How does the starting design sit on its target? The target is glucosamine 6-phosphate N-acetyltransferase from leotiomyceta, a group of fungi, and the sequence shown may be only one domain of it. The enzyme helps make the sugar building block UDP-GlcNAc. The binder is a nanobody of 115 residues, and both chains are numbered straight along the sequences shown, not by an antibody scheme.

Target: MTDRKSKYLFESSLIPDSISAKVRPLQRSDYARGFLTCLSDLTWIGEVDQKSFEERFDWLATVGRGWNYCIVIDDGDKIVATATMIVDRKFIQNLTTVAHVEDVSVLATHQRKGLGLLLLKALEGTAKNLGVKKLILDCGDRNVGFYERCGYTESGHHMSLDCKD
Starting design: EVQLVESGGGLVQAGESLRLSCAASGSTDDIYIMGWYRQPPGKQREGVAAISDDGKINYAESVKGRFAISKANAKNTVYLQMNSLRPEDTAVYYCKVITEGGGYWGQGTQVTVSS

Predicted starting complex, target first:
């Protein structure tokens, strides 16, 4: 790692060279580049100030190292797209590795320009470089068509339980 | 294209209430989250409250118990009832909706709470 190049969440060399000119890991400084605004086009974000963002980033970069792989597309002005992959190293199936794709968001003003597909190809390439054998995700009905165009096959059901206090 | 118009802001004293409304027009059939963000002076926008099409409601911790979000039966208008207002609630309040085509912001309405 080069100390003075950037404060990336993970090594940028894990992203395939053919894609890395357009896609990079999240940076600690990305609070100021509109990262949360980009995510707010996906879902509610809540109350997150710069200190809270940086604390979460630092946790993901240290305690979470090797598990959380968040990438962004920065158009030179701001972050316009993001996606995350959580890498799950298992004991089953001869120590298989599976990754969960999470939080895919493209800023509304930049949709229908192939950015979602670019994000998913970047995660796929990063996953291959990490030895991941399968990518899985869940999505609402409105997004099934998009992920099928990205090569995913519908299977199973998403189940949730709220953990009460 | 979705267009959002906020209303209901203004100047009030601490402890008083305001009700914000946001009317969505245009291509509104695929709105699945409606909500409110605010931008305090000198800070970035932060989430306040949101309601999704499955009925799930989220609040910022700083407003729980004081603010209530609701929407009209047609799902094109969202409201924010703001009770027990404090000076730190002073901000420009923005309506936000999320559609399959992404997110859309209103122009903002000023809320000022004097001590």
């Amino acid at each position: 790692m080069t100390d003075r190049k950037s404060k990336y969440l993970f090594e940028s060399s894990l992203i395939p060279d053919s894609i890395s000119a357009k896609v990079r890991p999240l940076q600690r400084s990305d609070y100021a580049r509109g990262f949360l605004t980009c995510l707010s086009d996906l879902t509610w974000i809540g109350e997150v100030d710069q200190k809270s963002f940086e604390e979460r980033f630092d946790w993901l970069a240290t305690v979470g190292r090797g598990w959380n792989y968040c990438i962004v597309i920065d158009d030179g002005d701001k972050i316009v797209a993001t996606a995350t992959m959580i890498v799950d190293r298992k004991f089953i199936q001869n120590l298989t590795t599976v990754a969960h794709v999470e939080d895919v968001s493209v800023l509304a003003t930049h949709q229908r320009k192939g950015l979602g597909l670019l994000l998913l190809k970047a995660l796929e390439g990063t996953a291959k470089n990490l030895g991941v054998k399968k990518l899985i995700l869940d999505c609402g009905d409105r997004n099934v068509g998009f992920y099928e165009r990205c090569g995913y096959t519908e299977s199973g059901h998403h189940m949730s339980l709220d953990c009460k206090d | 294209e979705v267009q959002l118009v906020e209303s209901g802001g203004g100047l009030v004293q601490a402890g008083e209430s305001l009700r914000l409304s946001c009317a969505a027009s245009g291509s509104t059939d695929d709105i699945y989250i409606m909500g409110w963000y605010r931008q305090p002076p000198g800070k970035q926008r932060e989430g306040v409250a949101a309601i999704s099409d499955d009925g799930k409601i989220n609040y910022a911790e700083s407003v729980k118990g004081r603010f209530a979000i609701s929407k009209a039966n047609a799902k094109n208008t969202v409201y924010l009832q703001m009770n027990s207002l404090r000076p730190e609630d002073t901000a420009v309040y923005y309506c936000k909706v999320i559609t399959e085509g992404g997110g859309y912001w209103g122009q903002g309405t000023q809320v000022t709470v004097s001590s």

In the modelled complex, the binder leans on a patch of the target running from Tyr31 to Glu47, with Arg142 at one side. From CDR1, binder Tyr32 rests on target Arg142 and Ile33 on target Thr43. From CDR2, Ala50 and Asn58 touch target Trp44. From CDR3, Lys96 forms a salt bridge with target Asp41 and hydrogen bonds with target Ser40, Ile98 covers target Asp41, Leu42 and Thr43, and Glu100 meets target Arg142. The framework joins in too: Tyr37 contacts target Ser40 and Ile45, and Arg38 forms a salt bridge with target Glu47. Everything here is computed, structures and outcomes alike; a prediction model's score, not a laboratory measurement, ranks each step.

What does I33T + G102P do, with one change in CDR1 and the other in CDR3? Predicted affinity falls, and the starting design remains the running best. There, binder Ile33 lies against target Thr43, while Gly102 only grazes target Asp41, Ala108 and Gln111. The variant's modelled complex is too uncertain to show what replaces these contacts. Threonine is smaller and more polar than isoleucine, so weaker greasy contact may contribute, but the two changes cannot be separated.

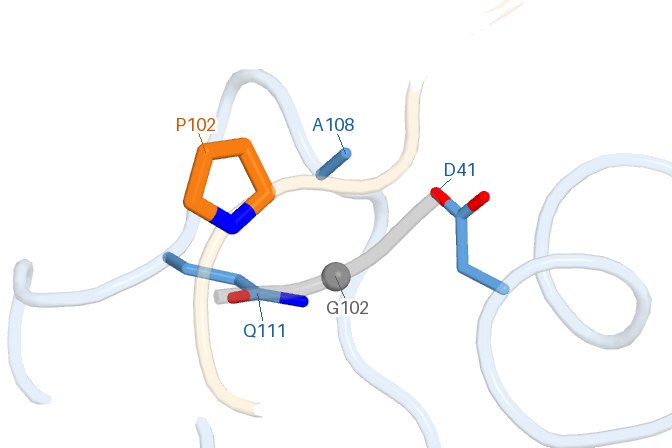
Close-up of G102P, with the old side chain in gray, the new one in orange, and target Asp41, Ala108 and Gln111 in blue. These views use one predicted model apiece and draw its polar contacts as dashes; the text follows the consensus of the predictions, so the two can differ.

What follows from N58Q in CDR2 plus E100D in CDR3? Very little: the variant scores level with the running best, which stays in place. Gln58 still touches target Trp44, as Asn58 does. Asp100 stays on target Arg142 and adds a salt bridge, and binder Tyr32 gains a hydrogen bond to that same arginine. Yet Ile33 loses target Thr43, and Arg38 loses its salt bridge with target Glu47. The gains and losses may roughly cancel.

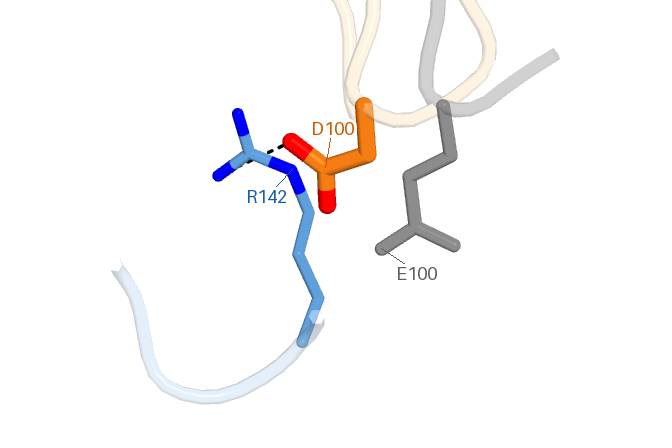
Close-up of E100D beside target Arg142.

How does the running best respond to A50G + G103S, in CDR2 and CDR3? It is far superior to this variant by the score, so neither change is kept. Binder Ala50 touches target Trp44, and Gly103 just skims target Asp41 and Ala108; the variant yields no placement reliable enough to compare. Glycine lacks even alanine's small methyl group, so lost contact with Trp44 may play a part.

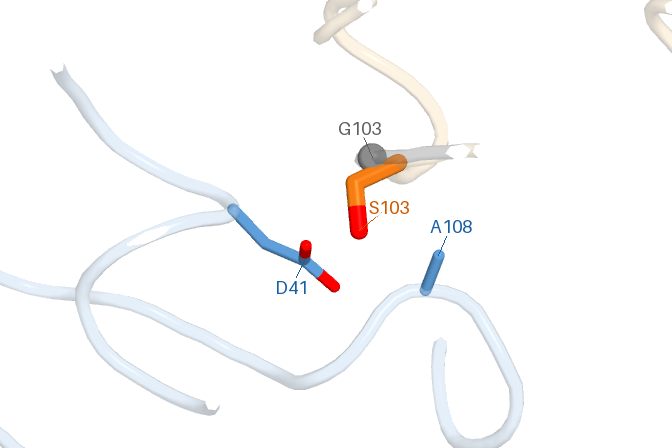
Close-up of G103S, laid onto the earlier design's pose, near target Asp41 and Ala108.

And Y59V + G103H, again one change in each of CDR2 and CDR3? This brings a large predicted loss, and the running best is unchanged. Tyr59 has only a light touch on target Trp44, and Gly103 an equally light one on target Asp41 and Ala108. The new contacts cannot be read with confidence. Histidine is far bulkier than glycine, so crowding is a possible cause, though Y59V may share the blame.

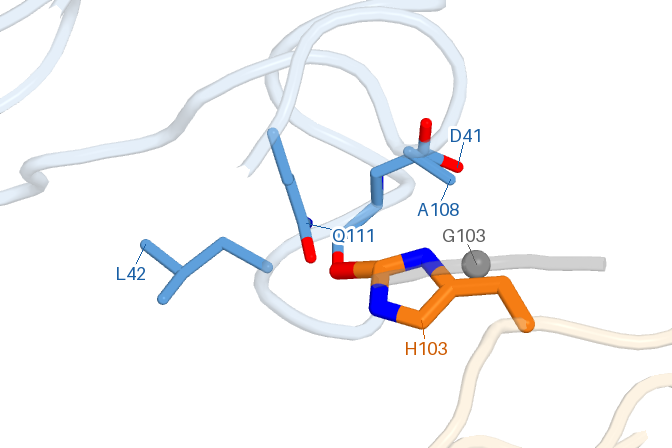
Close-up of G103H, with target Asp41, Leu42, Ala108 and Gln111.

What if CDR1 takes Y32L while CDR2 takes N58M? The pair is predicted to boost binding, and it becomes the running best. Leu32 gives up the contact Tyr32 had with target Arg142 and finds no steady partner. Met58 keeps the place of Asn58 on target Trp44. Elsewhere, binder Tyr37 now reaches Trp44 as well, and Glu100 forms a salt bridge with Arg142. Methionine is less polar than asparagine, which may suit the large aromatic Trp44, but this step does not isolate it.

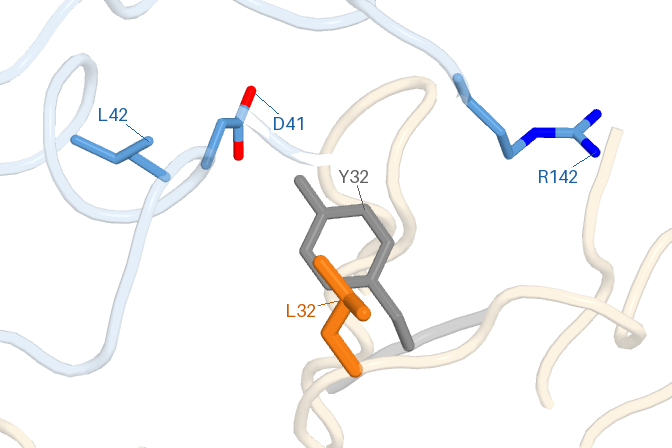
Close-up of Y32L, with target Asp41, Leu42 and Arg142.

Starting from that design, what does L32R + Y59F bring? Another predicted gain, and both changes are carried forward. Leu32 had no steady contact, whereas the side chain of Arg32 hydrogen-bonds to the backbone of target Leu42. Phe59 brushes target Trp44 as lightly as Tyr59 did. The salt bridge between binder Glu100 and target Arg142 disappears. Arginine can form a side-chain hydrogen bond that leucine cannot, which may help outweigh that loss.

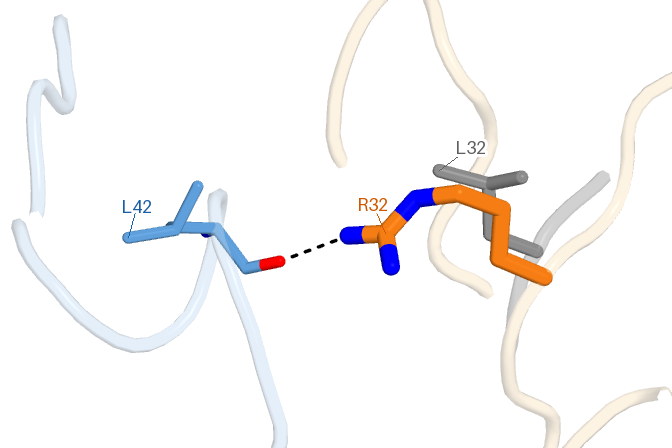
Close-up of L32R beside target Leu42.

Can CDR3 accept E100Y + G101S? It seems so, but without profit: predicted affinity is about the same, and the running best stays. Tyr100 remains against target Arg142, where Glu100 was. Residue 101 goes from a faint touch on target Gln111 to a hydrogen bond made by its backbone. An aromatic ring and a negative charge can both interact favorably with arginine, which may be why the exchange at 100 costs little.

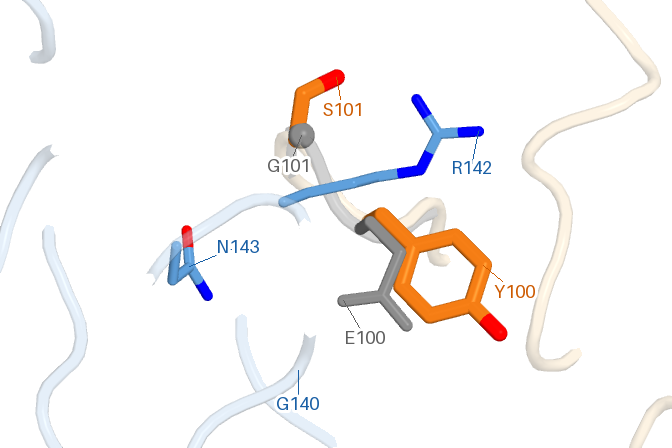
Close-up of E100Y and G101S, with target Gly140, Arg142 and Asn143.

What about two tyrosines in the same loop, G101Y + G103Y? The variant scores far below the running best, which is retained. Gly101 lies lightly by target Gln111, and Gly103 by target Asp41 and Ala108. With tyrosine at both places, the model no longer settles on a dependable arrangement. Two bulky side chains where there were none may simply be too much, though either could be the main cause.

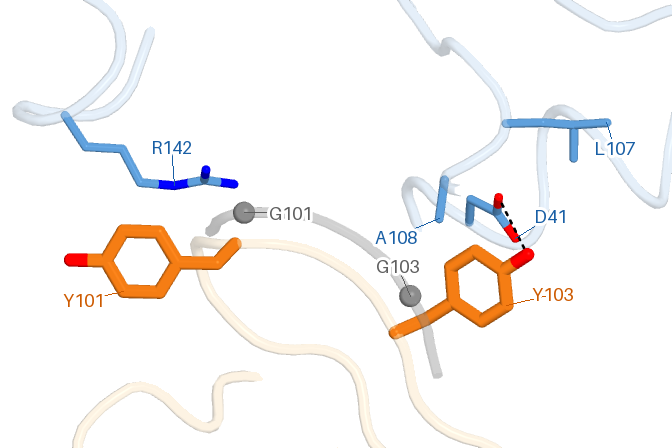
Close-up of G103Y and G101Y, with target Asp41, Leu107, Ala108 and Arg142.

Does more hydrophobic bulk help in I33L + A50W, across CDR1 and CDR2? No: the variant is inferior by the score, and the running best holds. The direct contacts survive, with Leu33 still on target Thr43 and Trp50 still on target Trp44. What goes missing is binder Tyr37's contact with Trp44. Tryptophan is much larger than alanine and may crowd its neighbors there.

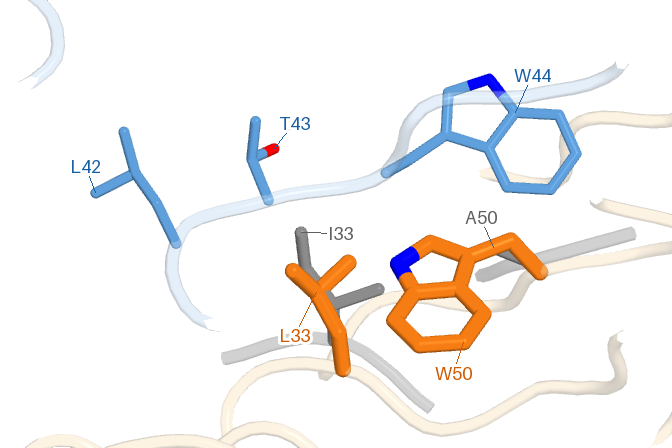
Close-up of I33L and A50W, with target Leu42, Thr43 and Trp44.

What happens with a phenylalanine in each of CDR1 and CDR2, R32F + M58F? Predicted affinity falls, and both changes are dropped. Phe32 makes only slight contact with target Leu42, in place of Arg32's hydrogen bond to that residue's backbone. Phe58 still covers target Trp44, as Met58 does. Phenylalanine's side chain cannot form an ordinary hydrogen bond, which may explain part of the fall.

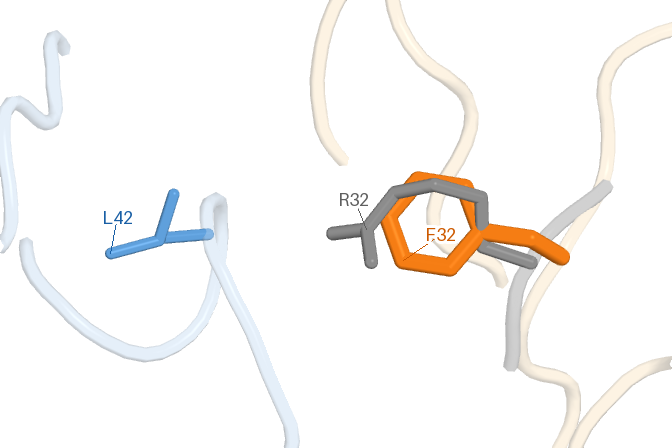
Close-up of R32F beside target Leu42.

What comes of a broader step, D30E in CDR1, I57L in CDR2, and I98V + E100Y in CDR3? The variant scores above its parent and becomes the running best with all four changes. Glu30 keeps the salt bridge that Asp30 had with target Arg142. Val98 still touches target Leu42 but lets go of Thr43, and Tyr100 stays on Arg142. Residue 57 has no steady target contact before or after. Binder Arg38 regains its salt bridge with target Glu47, a pairing of opposite charges that may help, but no single change can be credited.

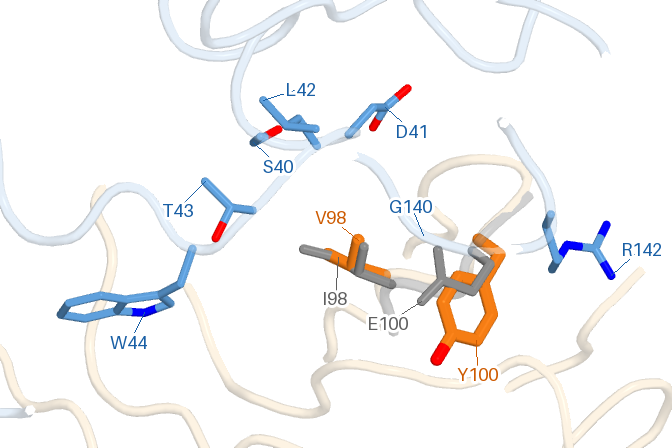
Close-up of I98V and E100Y, with target Ser40, Asp41, Leu42, Thr43, Trp44, Gly140 and Arg142.

Does S52D + G101S, in CDR2 and CDR3, alter the picture? Hardly: the score is about level, and the running best is kept. Neither Ser52 nor Asp52 has a steady target contact. At 101, the backbone hydrogen bond to target Gln111 is present with glycine and with serine alike. Since that bond does not use the side chain, a small substitution may make little difference.

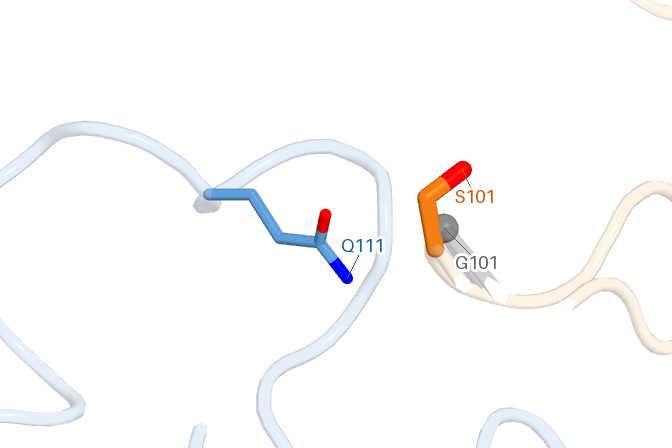
Close-up of G101S beside target Gln111.

How does the design take E30T + R32S + A50S + G103P, spread over all three CDRs? This is a large predicted loss, and none of the four is adopted. The running best has Glu30 in a salt bridge with target Arg142, Arg32 bonded to the backbone of target Leu42, Ala50 on target Trp44, and Gly103 near target Asp41 and Ala108. The variant's contacts are too uncertain to list. Threonine carries no charge to pair with Arg142, which may be one of several causes.

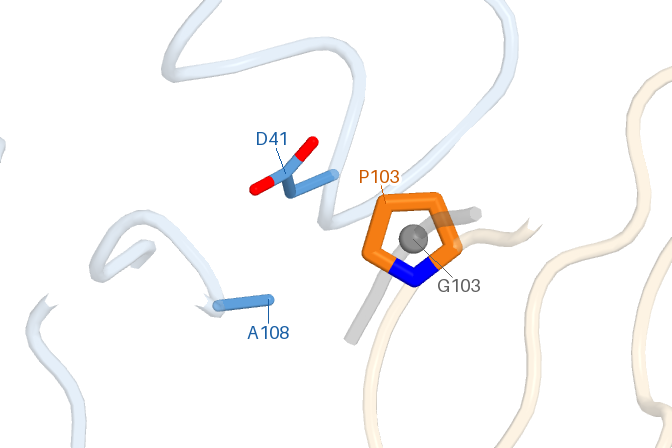
Close-up of G103P, with target Asp41 and Ala108.

What does I33A + G103F do to CDR1 and CDR3? It is predicted to diminish binding greatly, so the running best stands. Ile33's contact with target Thr43 and Gly103's slight one with target Asp41 and Ala108 have no trustworthy counterpart in the variant. Alanine offers much less greasy surface than isoleucine, while phenylalanine adds bulk at a glycine. Either could hurt, and the step does not say which does.

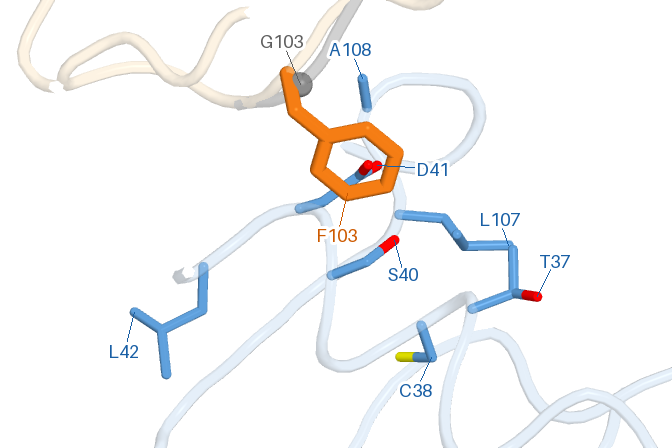
Close-up of G103F, laid onto the earlier design's pose, with target Thr37, Cys38, Ser40, Asp41, Leu42, Leu107 and Ala108.

What if E30D in CDR1 joins G101Y + G102F + G103R in CDR3? The variant falls far short of the running best by the score, and nothing is carried over. Asp30 would keep the negative charge facing target Arg142. The three glycines lie by target Asp41, Ala108 and Gln111, with Gly101 bonding to Gln111 through its backbone. No reliable new contacts emerge. Three large side chains in a row may not fit there.

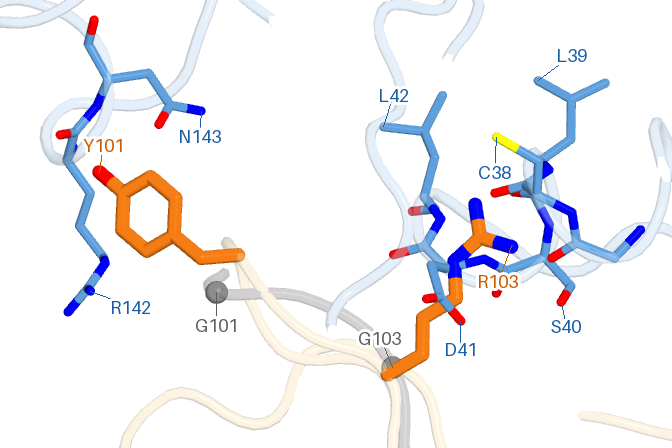
Close-up of G103R and G101Y, laid onto the earlier design's pose, with target Thr37, Cys38, Leu39, Ser40, Asp41, Leu42, Arg142 and Asn143.

Is there anything to gain from D53N + G101S, in CDR2 and CDR3? Not by this prediction, which puts the variant about even with the running best, and the latter remains. Residue 53 has no steady target contact as aspartate or asparagine. Ser101 keeps the backbone hydrogen bond to target Gln111. Binder Arg38 loses its salt bridge with target Glu47, yet the score hardly moves, and the contacts do not explain why.

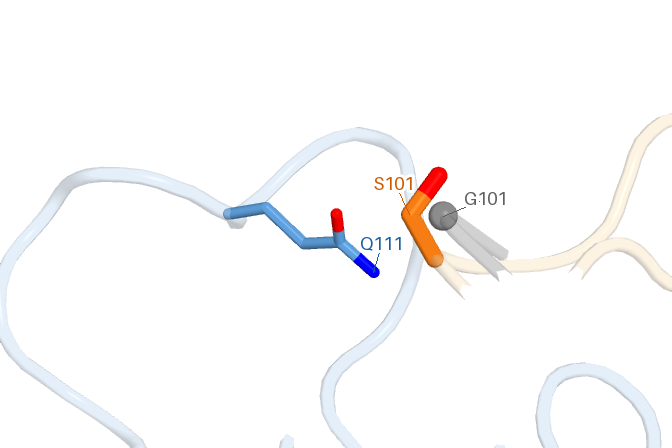
Close-up of G101S beside target Gln111.

How do two neighboring CDR1 changes, R32G + I33M, fare? Badly: predicted affinity drops by a large margin, and the running best is untouched. Gly32 has no steady contact, so Arg32's hydrogen bond to the backbone of target Leu42 is gone. Met33 moves from target Thr43 to target Trp44. Glycine has no side chain with which to replace the lost bond, a likely part of the fall, although I33M may add to it.

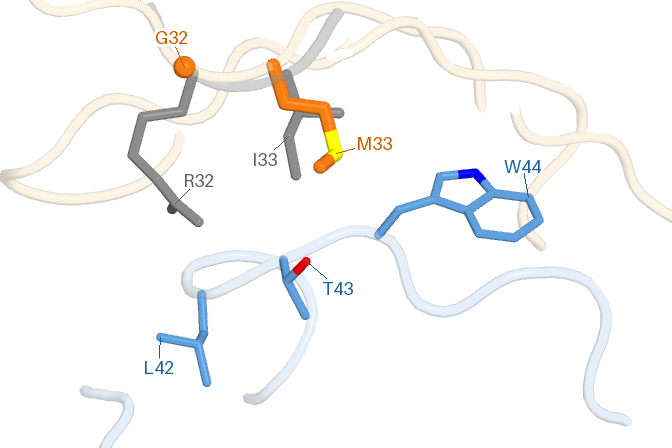
Close-up of I33M and R32G, with target Leu42, Thr43 and Trp44.

Does Y100F + G101S, within CDR3, matter? The predicted effect is close to nil, and the running best keeps its place. Phe100 rests on target Arg142 just as Tyr100 does, and Ser101 retains the backbone hydrogen bond to target Gln111. The aromatic ring may be what counts at 100, with tyrosine's hydroxyl adding little.

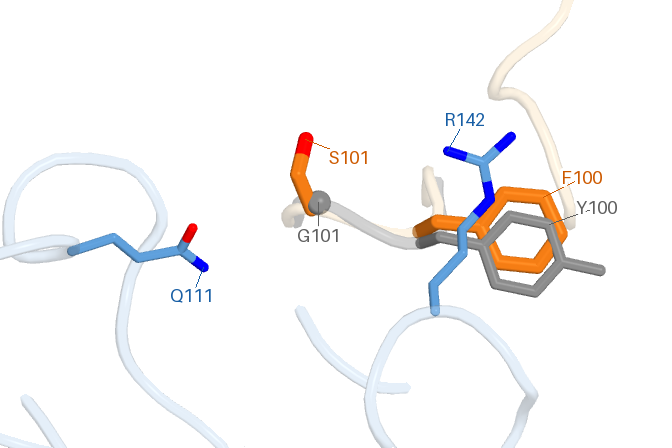
Close-up of Y100F and G101S, with target Gln111 and Arg142.

Which design comes out on top overall? It is the one that took D30E + I57L + I98V + E100Y, on top of the earlier changes at 32, 58 and 59. It ranks far above the starting design by the score, though its modelled interface earns only moderate confidence.

Best design: EVQLVESGGGLVQAGESLRLSCAASGSTDEIRIMGWYRQPPGKQREGVAAISDDGKLMFAESVKGRFAISKANAKNTVYLQMNSLRPEDTAVYYCKVVTYGGGYWGQGTQVTVSS

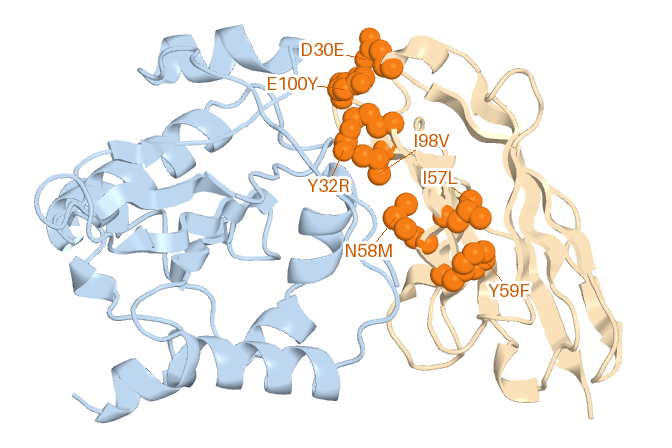
The whole final complex, with the target in pale blue, the binder in pale orange, and the side chains that differ from the start as orange spheres.

So what does this target want from a binder? The predictions favor a negative charge at binder position 30, facing target Arg142, and arginine at 32, bonding to the backbone of target Leu42. Phenylalanine, serine and glycine at 32 all appear in variants that score lower. Isoleucine at 33 looks worth keeping: threonine, leucine, alanine and methionine each came with a predicted loss, though always beside another change. Around target Trp44, the predictions favor small alanine at 50, since glycine, serine and tryptophan all sit in losing combinations, and methionine at 58. Position 100, against target Arg142, is forgiving and accepts an acid or an aromatic ring. Valine at 98 is compatible with the best design, but its own effect is unknown. Lys96, Tyr37 and Arg38 also support the modelled interface, but no step tests them. The clearest warning concerns the CDR3 glycines. All six replacements tried at 103, from serine to arginine, belong to variants that score far lower, and both at 102 belong to losing ones. At 101, serine is tolerated, while tyrosine appears only in heavy losses. Those changes always came in company, so the advice to leave 102 and 103 as glycine is well supported by the predictions but not proven for either position alone.